The target is S100-B from Osmeridae: MTDLENSLATIIDVFHKHAEKEGDKHKLKKSELKDLINDELPNLVGQVKDQATMDSLMESLDSDGDSECDFQEFMTFITMVAVCCHEFFEHHEDE

The starting binder is a nanobody, numbered sequentially along its chain: EVQLVESGGGVVQPGGSLRLSCVASRISSPPLVMAWYRQTPGNQRDWLATIMILGFPLYADSVKGRFTVSRDNAKNTVYLQMNSLRPEDTALYYCRDTMTGYWGQGTLVTVSS

Predicted complex (target, then binder):
């Protein structure tokens, strides 16, 4: 298993770990996604505290309108974080 | 397809402040990642700041502490508050939807005494 393959497996495992807590074990509720962000991404994203912020995120991710986040929509969220971090690293000349 | 319109540019004296706005025209949802860039003649566009839909802004070292990016998702609008402006901040300022790669047309900021 390469580092990239291990990284993908870890992303998949994190998704399922949080999705299995309640309801449809293949989708994340808004509350499960909020908990995932706060527990798994505290350094890259920080703490999401307010409901309106989560509502906006879910609106932008939820392509099928079911108010839950499937794995494909979760990967869109991961892409968002990755793009933001990559832009910072491309333009950061020191450190 | 997203359409981005910047506004708020103008002429200001050194030490002054301006607030730029970028309105995104979209059918249904706020853009996930928005950024501000600027460009002087003969140079490439310089990245200034990026903000996710969750908030959590990132800044280039050259503007950190002087510029603040924020967003109002209900209005599909991103702001750049520019304080302590200097003549070297004179440029054409663009917003960008980073996920799609689309650019606005820019708004001119001139800092001169």
């Amino acid at each position: 298993m390469t580092d990239l393959e291990n990284s993908l497996a870890t992303i998949i495992d994190v998704f399922h770990k949080h999705a299995e807590k309640e309801g449809d074990k293949h989708k994340l509720k808004k509350s499960e996604l909020k908990d995932l962000i706060n527990d798994e991404l505290p350094n890259l994203v920080g703490q999401v505290k307010d409901q309106a912020t989560m509502d906006s995120l879910m609106e932008s991710l939820d392509s099928d309108g079911d108010s839950e986040c499937d794995f494909q929509e979760f990967m869109t969220f991961i892409t968002m974080v990755a793009v933001c971090c990559h832009e910072f690293f491309e333009h950061h000349e020191d450190e | 397809e997203v359409q981005l319109v910047e506004s708020g540019g103008g002429v200001v004296q050194p030490g002054g402040s301006l607030r730029l706005s970028c309105v995104a025209s979209r059918i249904s949802s706020p853009p996930l990642v928005m950024a501000w860039y600027r460009q002087t003649p003969g140079n490439q566009r310089d990245w200034l700041a990026t903000i996710m839909i969750l908030g959590f802004p990132l800044y280039a070292d050259s503007v950190k502490g002087r510029f603040t990016v924020s967003r109002d998702n209900a209005k599909n609008t991103v702001y750049l508050q520019m304080n302590s402006l200097r003549p070297e901040d004179t440029a054409l300022y663009y917003c960008r939807d980073t996920m799609t790669g689309y650019w606005g047309q820019g708004t001119l900021v001139t800092v001169s005494s």

All structures here are computed, as is every verdict on whether a change helps or harms binding; none is measured.

Problem. A variant of the starting binder changes leucine 32 to aspartate (CDR1), leucine 54 to glycine (CDR2) and threonine 98 to leucine (CDR3). How does it compare?

Solution. Computed binding goes down, so the starting design stays. Asp32 loses target Ser60, and Gly54 only grazes a patch that leucine filled. Leu98 reaches target Glu87, but the binder shifts and its Pro30 loses a backbone hydrogen bond to target Ser60.

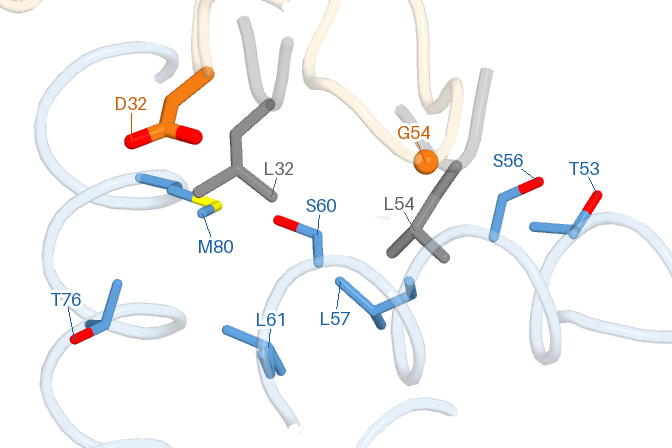
Leucine 54 to glycine and leucine 32 to aspartate near target Thr53, Leu57, Ser60 and Met80, with old side chains gray, new ones orange and target residues blue. In every panel, a dashed line is a polar contact in that particular model; the description keeps to bonds found in a majority of the models.

Problem. What does binder leucine 54 to glycine do alone?

Solution. A large loss is predicted, and the mutation is dropped. Leu54 lies against target Val48, Thr53, Leu57 and Met80. With glycine, the binder cannot be placed reliably, suggesting that this side chain is a hydrophobic anchor.

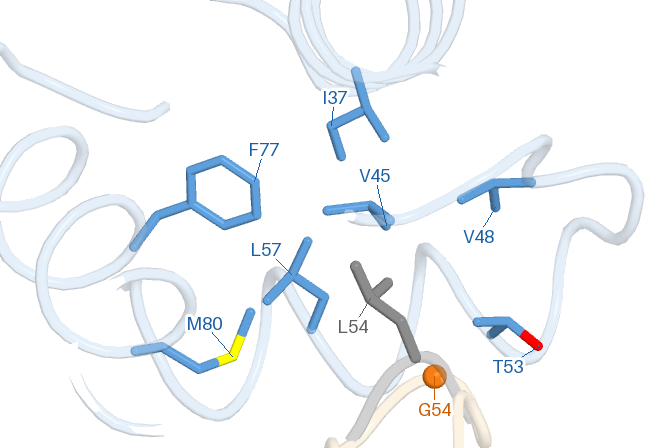
Leucine 54 to glycine, laid onto the earlier pose, near target Val48, Thr53, Leu57 and Met80.

Problem. How does binder threonine 98 to serine fare alone?

Solution. The predicted effect is positive, making this the best design so far. Thr98 touches target Val83, whereas Ser98 hydrogen-bonds to target Glu87. Losing the methyl group may free the hydroxyl to face the carboxylate. In the binder framework, Asp61 also gains a hydrogen bond to target His92.

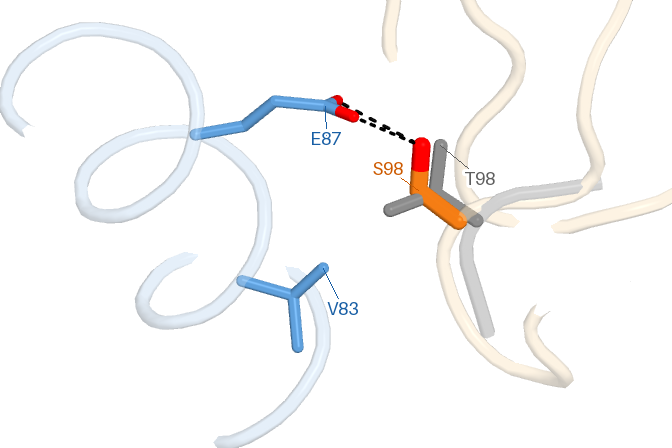
Threonine 98 to serine beside target Val83 and Glu87.

Problem. With Ser98 in place, what follows from binder leucine 54 to glycine?

Solution. Computed binding falls sharply, and Leu54 stays. Again no dependable arrangement emerges, so Ser98 apparently cannot compensate for emptying the hydrophobic patch.

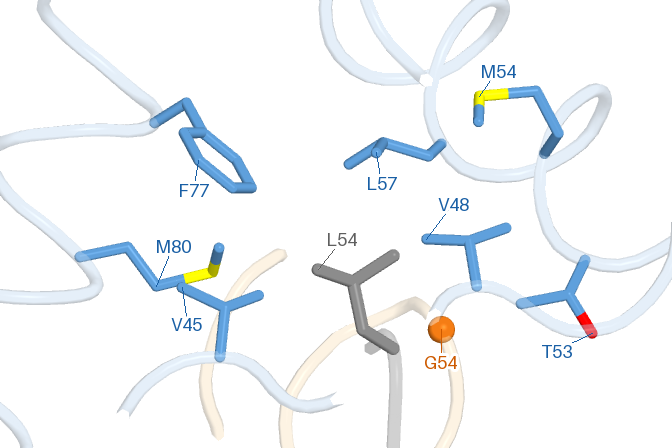
Leucine 54 to glycine near target Val48, Thr53, Leu57 and Met80.

Problem. The Ser98 binder receives isoleucine 53 to proline (CDR2), with arginine 96 to lysine and serine 98 to glycine (CDR3). What is expected?

Solution. It is expected to be a far weaker binder and is set aside. Ile53 rests against target Ser56 and Leu57, while Arg96 forms a salt bridge and Ser98 a hydrogen bond with target Glu87. The variant has no trustworthy pose, and the blame cannot be divided.

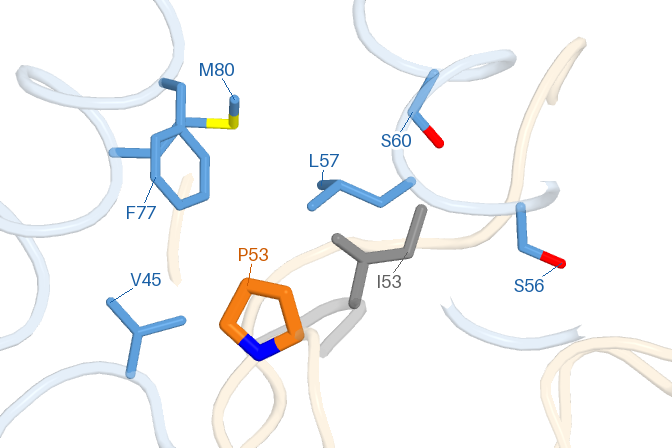
Isoleucine 53 to proline near target Ser56 and Leu57.

Problem. What about binder leucine 32 to methionine, isoleucine 53 to asparagine and tyrosine 59 to glutamine (CDR2)?

Solution. The combination is predicted to be very damaging and is not kept. Met32 exchanges target Leu61 for Thr76, and Asn53 trades contact with target Ser56 and Leu57 for a hydrogen bond to Ser60. Position 59 stays marginal. Binder Pro30 loses its hydrogen bond, and binder Met52 and Phe56 lose target Val45 and Val48, respectively. The new polar bond seems too little compensation.

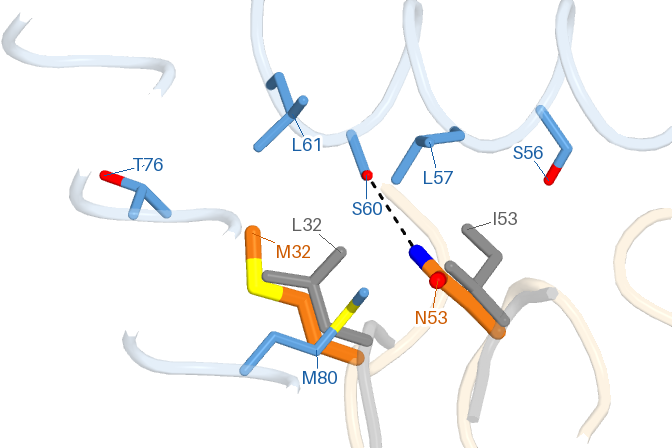
Leucine 32 to methionine and isoleucine 53 to asparagine near target Ser56, Leu57, Ser60 and Met80.

Problem. How does the binder respond to proline 30 to serine (CDR1), isoleucine 53 to leucine and methionine 99 to leucine (CDR3)?

Solution. The predicted effect is strongly negative, so none is adopted. The original residues meet target Ser60, Ser56 and Leu57, and, through binder Met99, target Thr79, Met80 and Val83. The variant cannot be positioned with confidence, leaving the cause open.

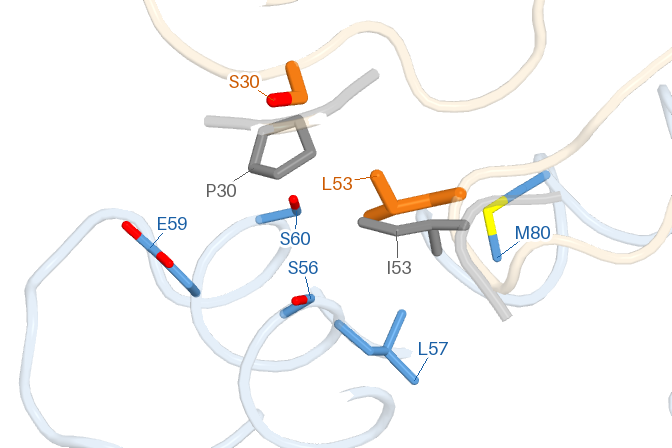
Isoleucine 53 to leucine and proline 30 to serine near target Ser56, Leu57 and Ser60.

Problem. What does binder proline 30 to serine do by itself?

Solution. It is predicted to be tolerated, with no clear gain, so the best design so far stands. The hydrogen bond to target Ser60 survives, probably because it uses the binder's backbone. Binder Asp61 loses target His92 at no evident cost.

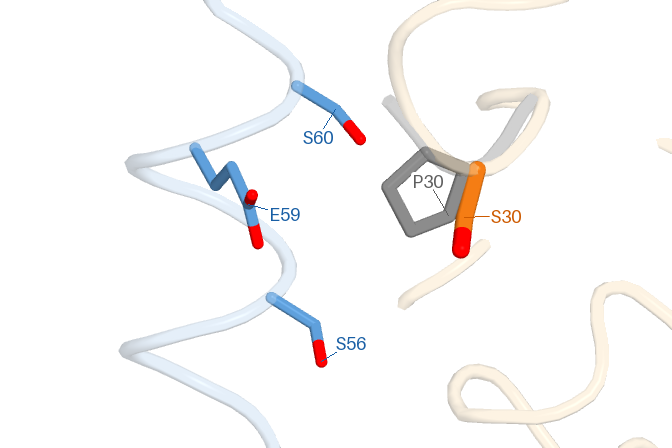
Proline 30 to serine near target Ser56, Glu59 and Ser60.

Problem. A variant combines binder leucine 32 to isoleucine, threonine 50 to valine (CDR2) and methionine 99 to tyrosine. What happens?

Solution. Computed binding drops steeply, and the variant is discarded. Leu32 and Met99 both touch target Met80, while Thr50 touches target Cys84 and hydrogen-bonds to Glu87. Altered shapes around target Met80 could be responsible, but without a credible pose no mutation can be singled out.

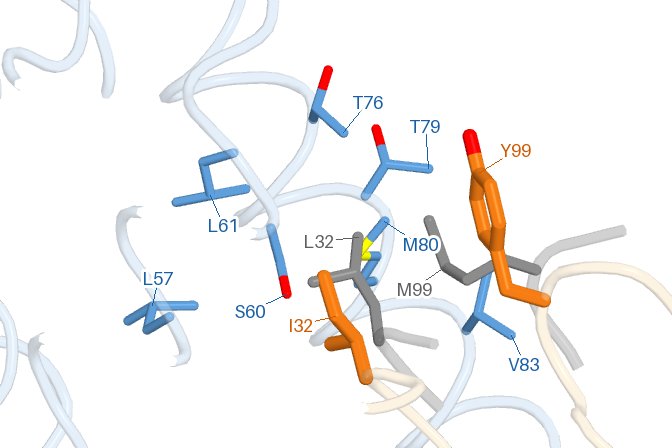
Leucine 32 to isoleucine and methionine 99 to tyrosine around target Met80.

Problem. What is the effect of binder leucine 58 to arginine, in CDR2?

Solution. Computed binding is essentially unchanged, and Leu58 remains for now. Arginine keeps leucine's contact with target Phe88, adds Cys84 and hydrogen-bonds to the backbone of target Leu44. Its long carbon stem can plausibly stand in for leucine.

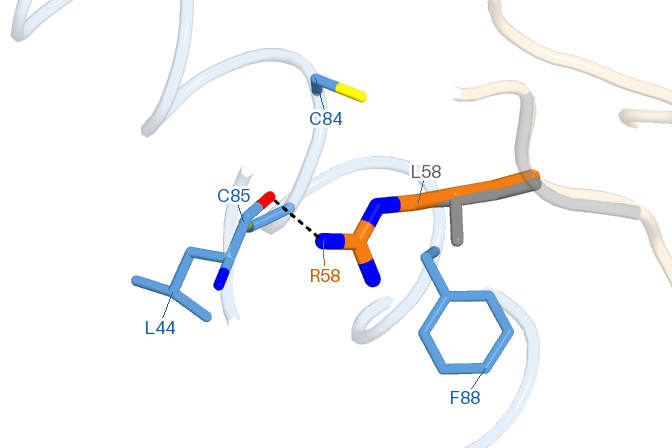
Leucine 58 to arginine near target Leu44, Cys84 and Phe88.

Problem. How does binder leucine 54 to phenylalanine fare?

Solution. The result is a large predicted loss, so leucine is retained. The ring keeps leucine's partners and adds target Ile37, Val45 and Phe77, yet binder Tyr37 and Trp47 lose close contact with target Glu87. The extra bulk may disturb how the rest of the binder sits.

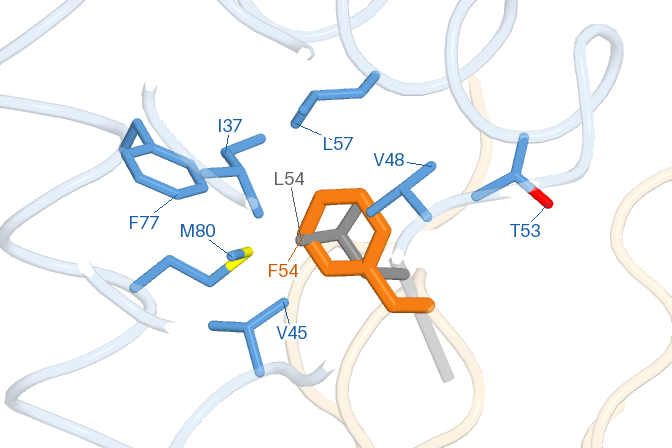
Leucine 54 to phenylalanine among target Ile37, Val45, Val48, Leu57, Phe77 and Met80.

Problem. What does binder leucine 58 to histidine do?

Solution. The predicted effect is negative, and it is not carried forward. His58 touches target Cys84 as well as Phe88, but binder Leu54 loses target Met80 and binder Phe56 loses target Val48. A rigid ring may unsettle its CDR2 neighbors.

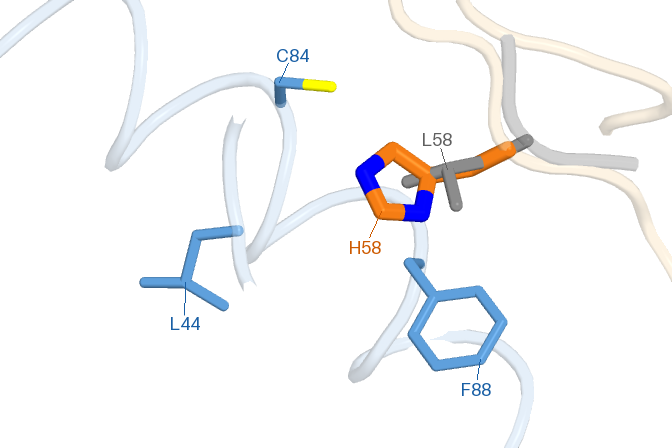
Leucine 58 to histidine near target Leu44, Cys84 and Phe88.

Problem. What follows from binder phenylalanine 56 to tyrosine, in CDR2?

Solution. A weaker binder is expected, so Phe56 stays. Phenylalanine lies along target Val45, Gly46 and Val48, while tyrosine keeps only Val45. The added hydroxyl seems to fit this largely nonpolar loop poorly.

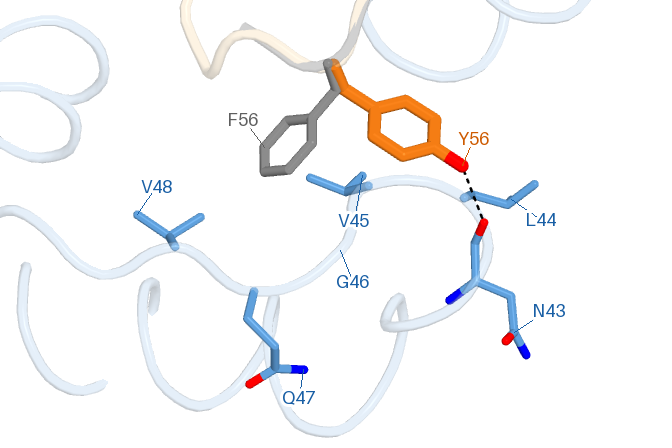
Phenylalanine 56 to tyrosine beside target Val45, Gly46 and Val48.

Problem. And binder leucine 58 to phenylalanine?

Solution. Computed binding goes down, leaving the best design so far unchanged. Like histidine, phenylalanine adds target Cys84 to Phe88 while binder Phe56 loses target Val48. This points to ring shape more than polarity.

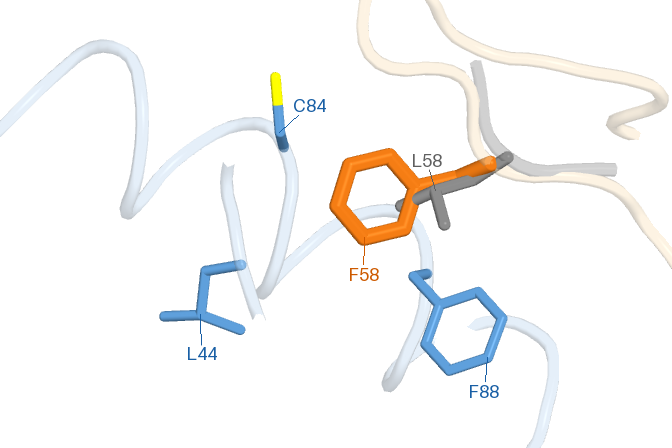
Leucine 58 to phenylalanine near target Leu44, Cys84 and Phe88.

Problem. How does binder leucine 32 to alanine compare?

Solution. It is predicted to be damaging and is left out. Leucine spans target Ser60, Leu61 and Met80, but alanine reaches only Met80. Binder Pro30 loses its hydrogen bond, as in the Asp32 and Met32 variants, so leucine may help seat CDR1.

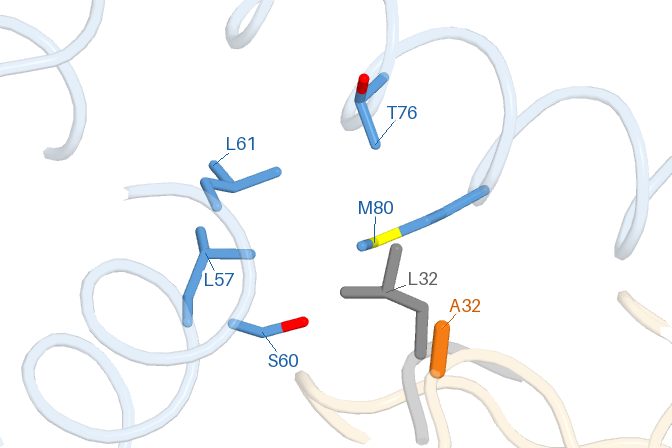
Leucine 32 to alanine near target Ser60, Leu61 and Met80.

Problem. The Ser98 binder receives proline 30 to serine, threonine 50 to valine and leucine 58 to arginine together. What is the outcome?

Solution. There is a predicted gain, and all are kept. Ser30 preserves the backbone bond to target Ser60, and Arg58 touches target Phe88. Val50 stays against target Cys84 but cannot hydrogen-bond to Glu87, and binder Arg96 loses its salt bridge there. These contacts do not explain the gain. Ser30 and Arg58 were each neutral alone, but Val50 was never isolated, so credit belongs to the combination.

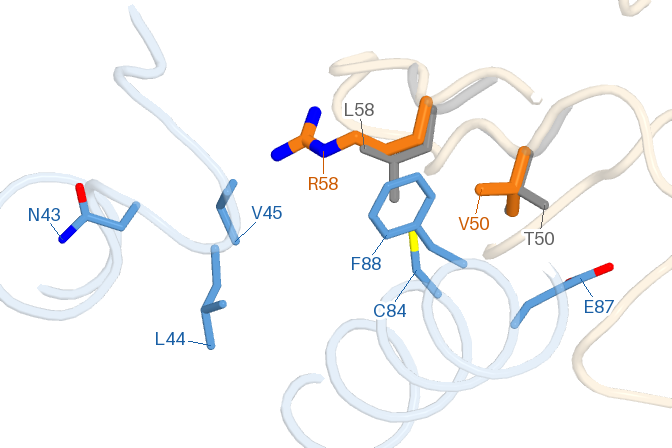
Leucine 58 to arginine and threonine 50 to valine near target Cys84, Glu87 and Phe88.

This variant is the best overall, expected to bind far better than the start: EVQLVESGGGVVQPGGSLRLSCVASRISSSPLVMAWYRQTPGNQRDWLAVIMILGFPRYADSVKGRFTVSRDNAKNTVYLQMNSLRPEDTALYYCRDSMTGYWGQGTLVTVSS

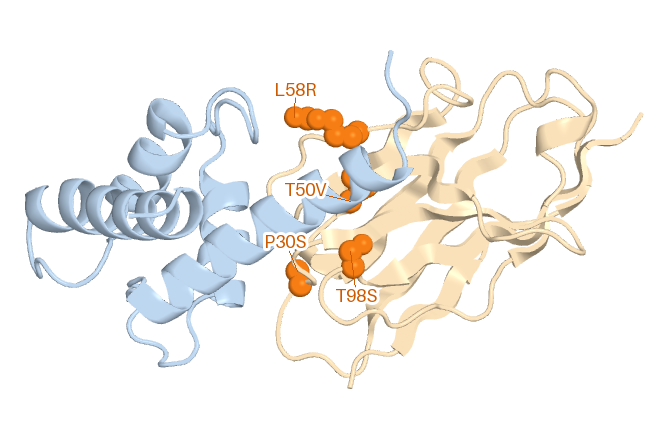
The final complex, with the target pale blue, the binder pale orange and side chains that differ from the start as orange spheres.

The predictions favor a closely fitted hydrophobic core. Binder Leu54 fills the patch at target Val48, Leu57 and Met80, with Phe56 along the Val45 loop. Binder Met52, Ile53, Leu32 and Met99 extend that cover, though among these only Leu32 was varied alone.

At target Glu87, the predictions favor hydrogen bonds from a small Ser98 and from framework Tyr37, with binder Trp47 alongside. Binder position 30 accepts proline or serine, position 58 accepts leucine or arginine against target Phe88, and valine suits position 50 in the final combination.

They disfavor glycine or phenylalanine at binder position 54, tyrosine at 56, alanine at 32, and histidine or phenylalanine at 58. Extra local contacts bring no predicted benefit when the rest of the interface loosens.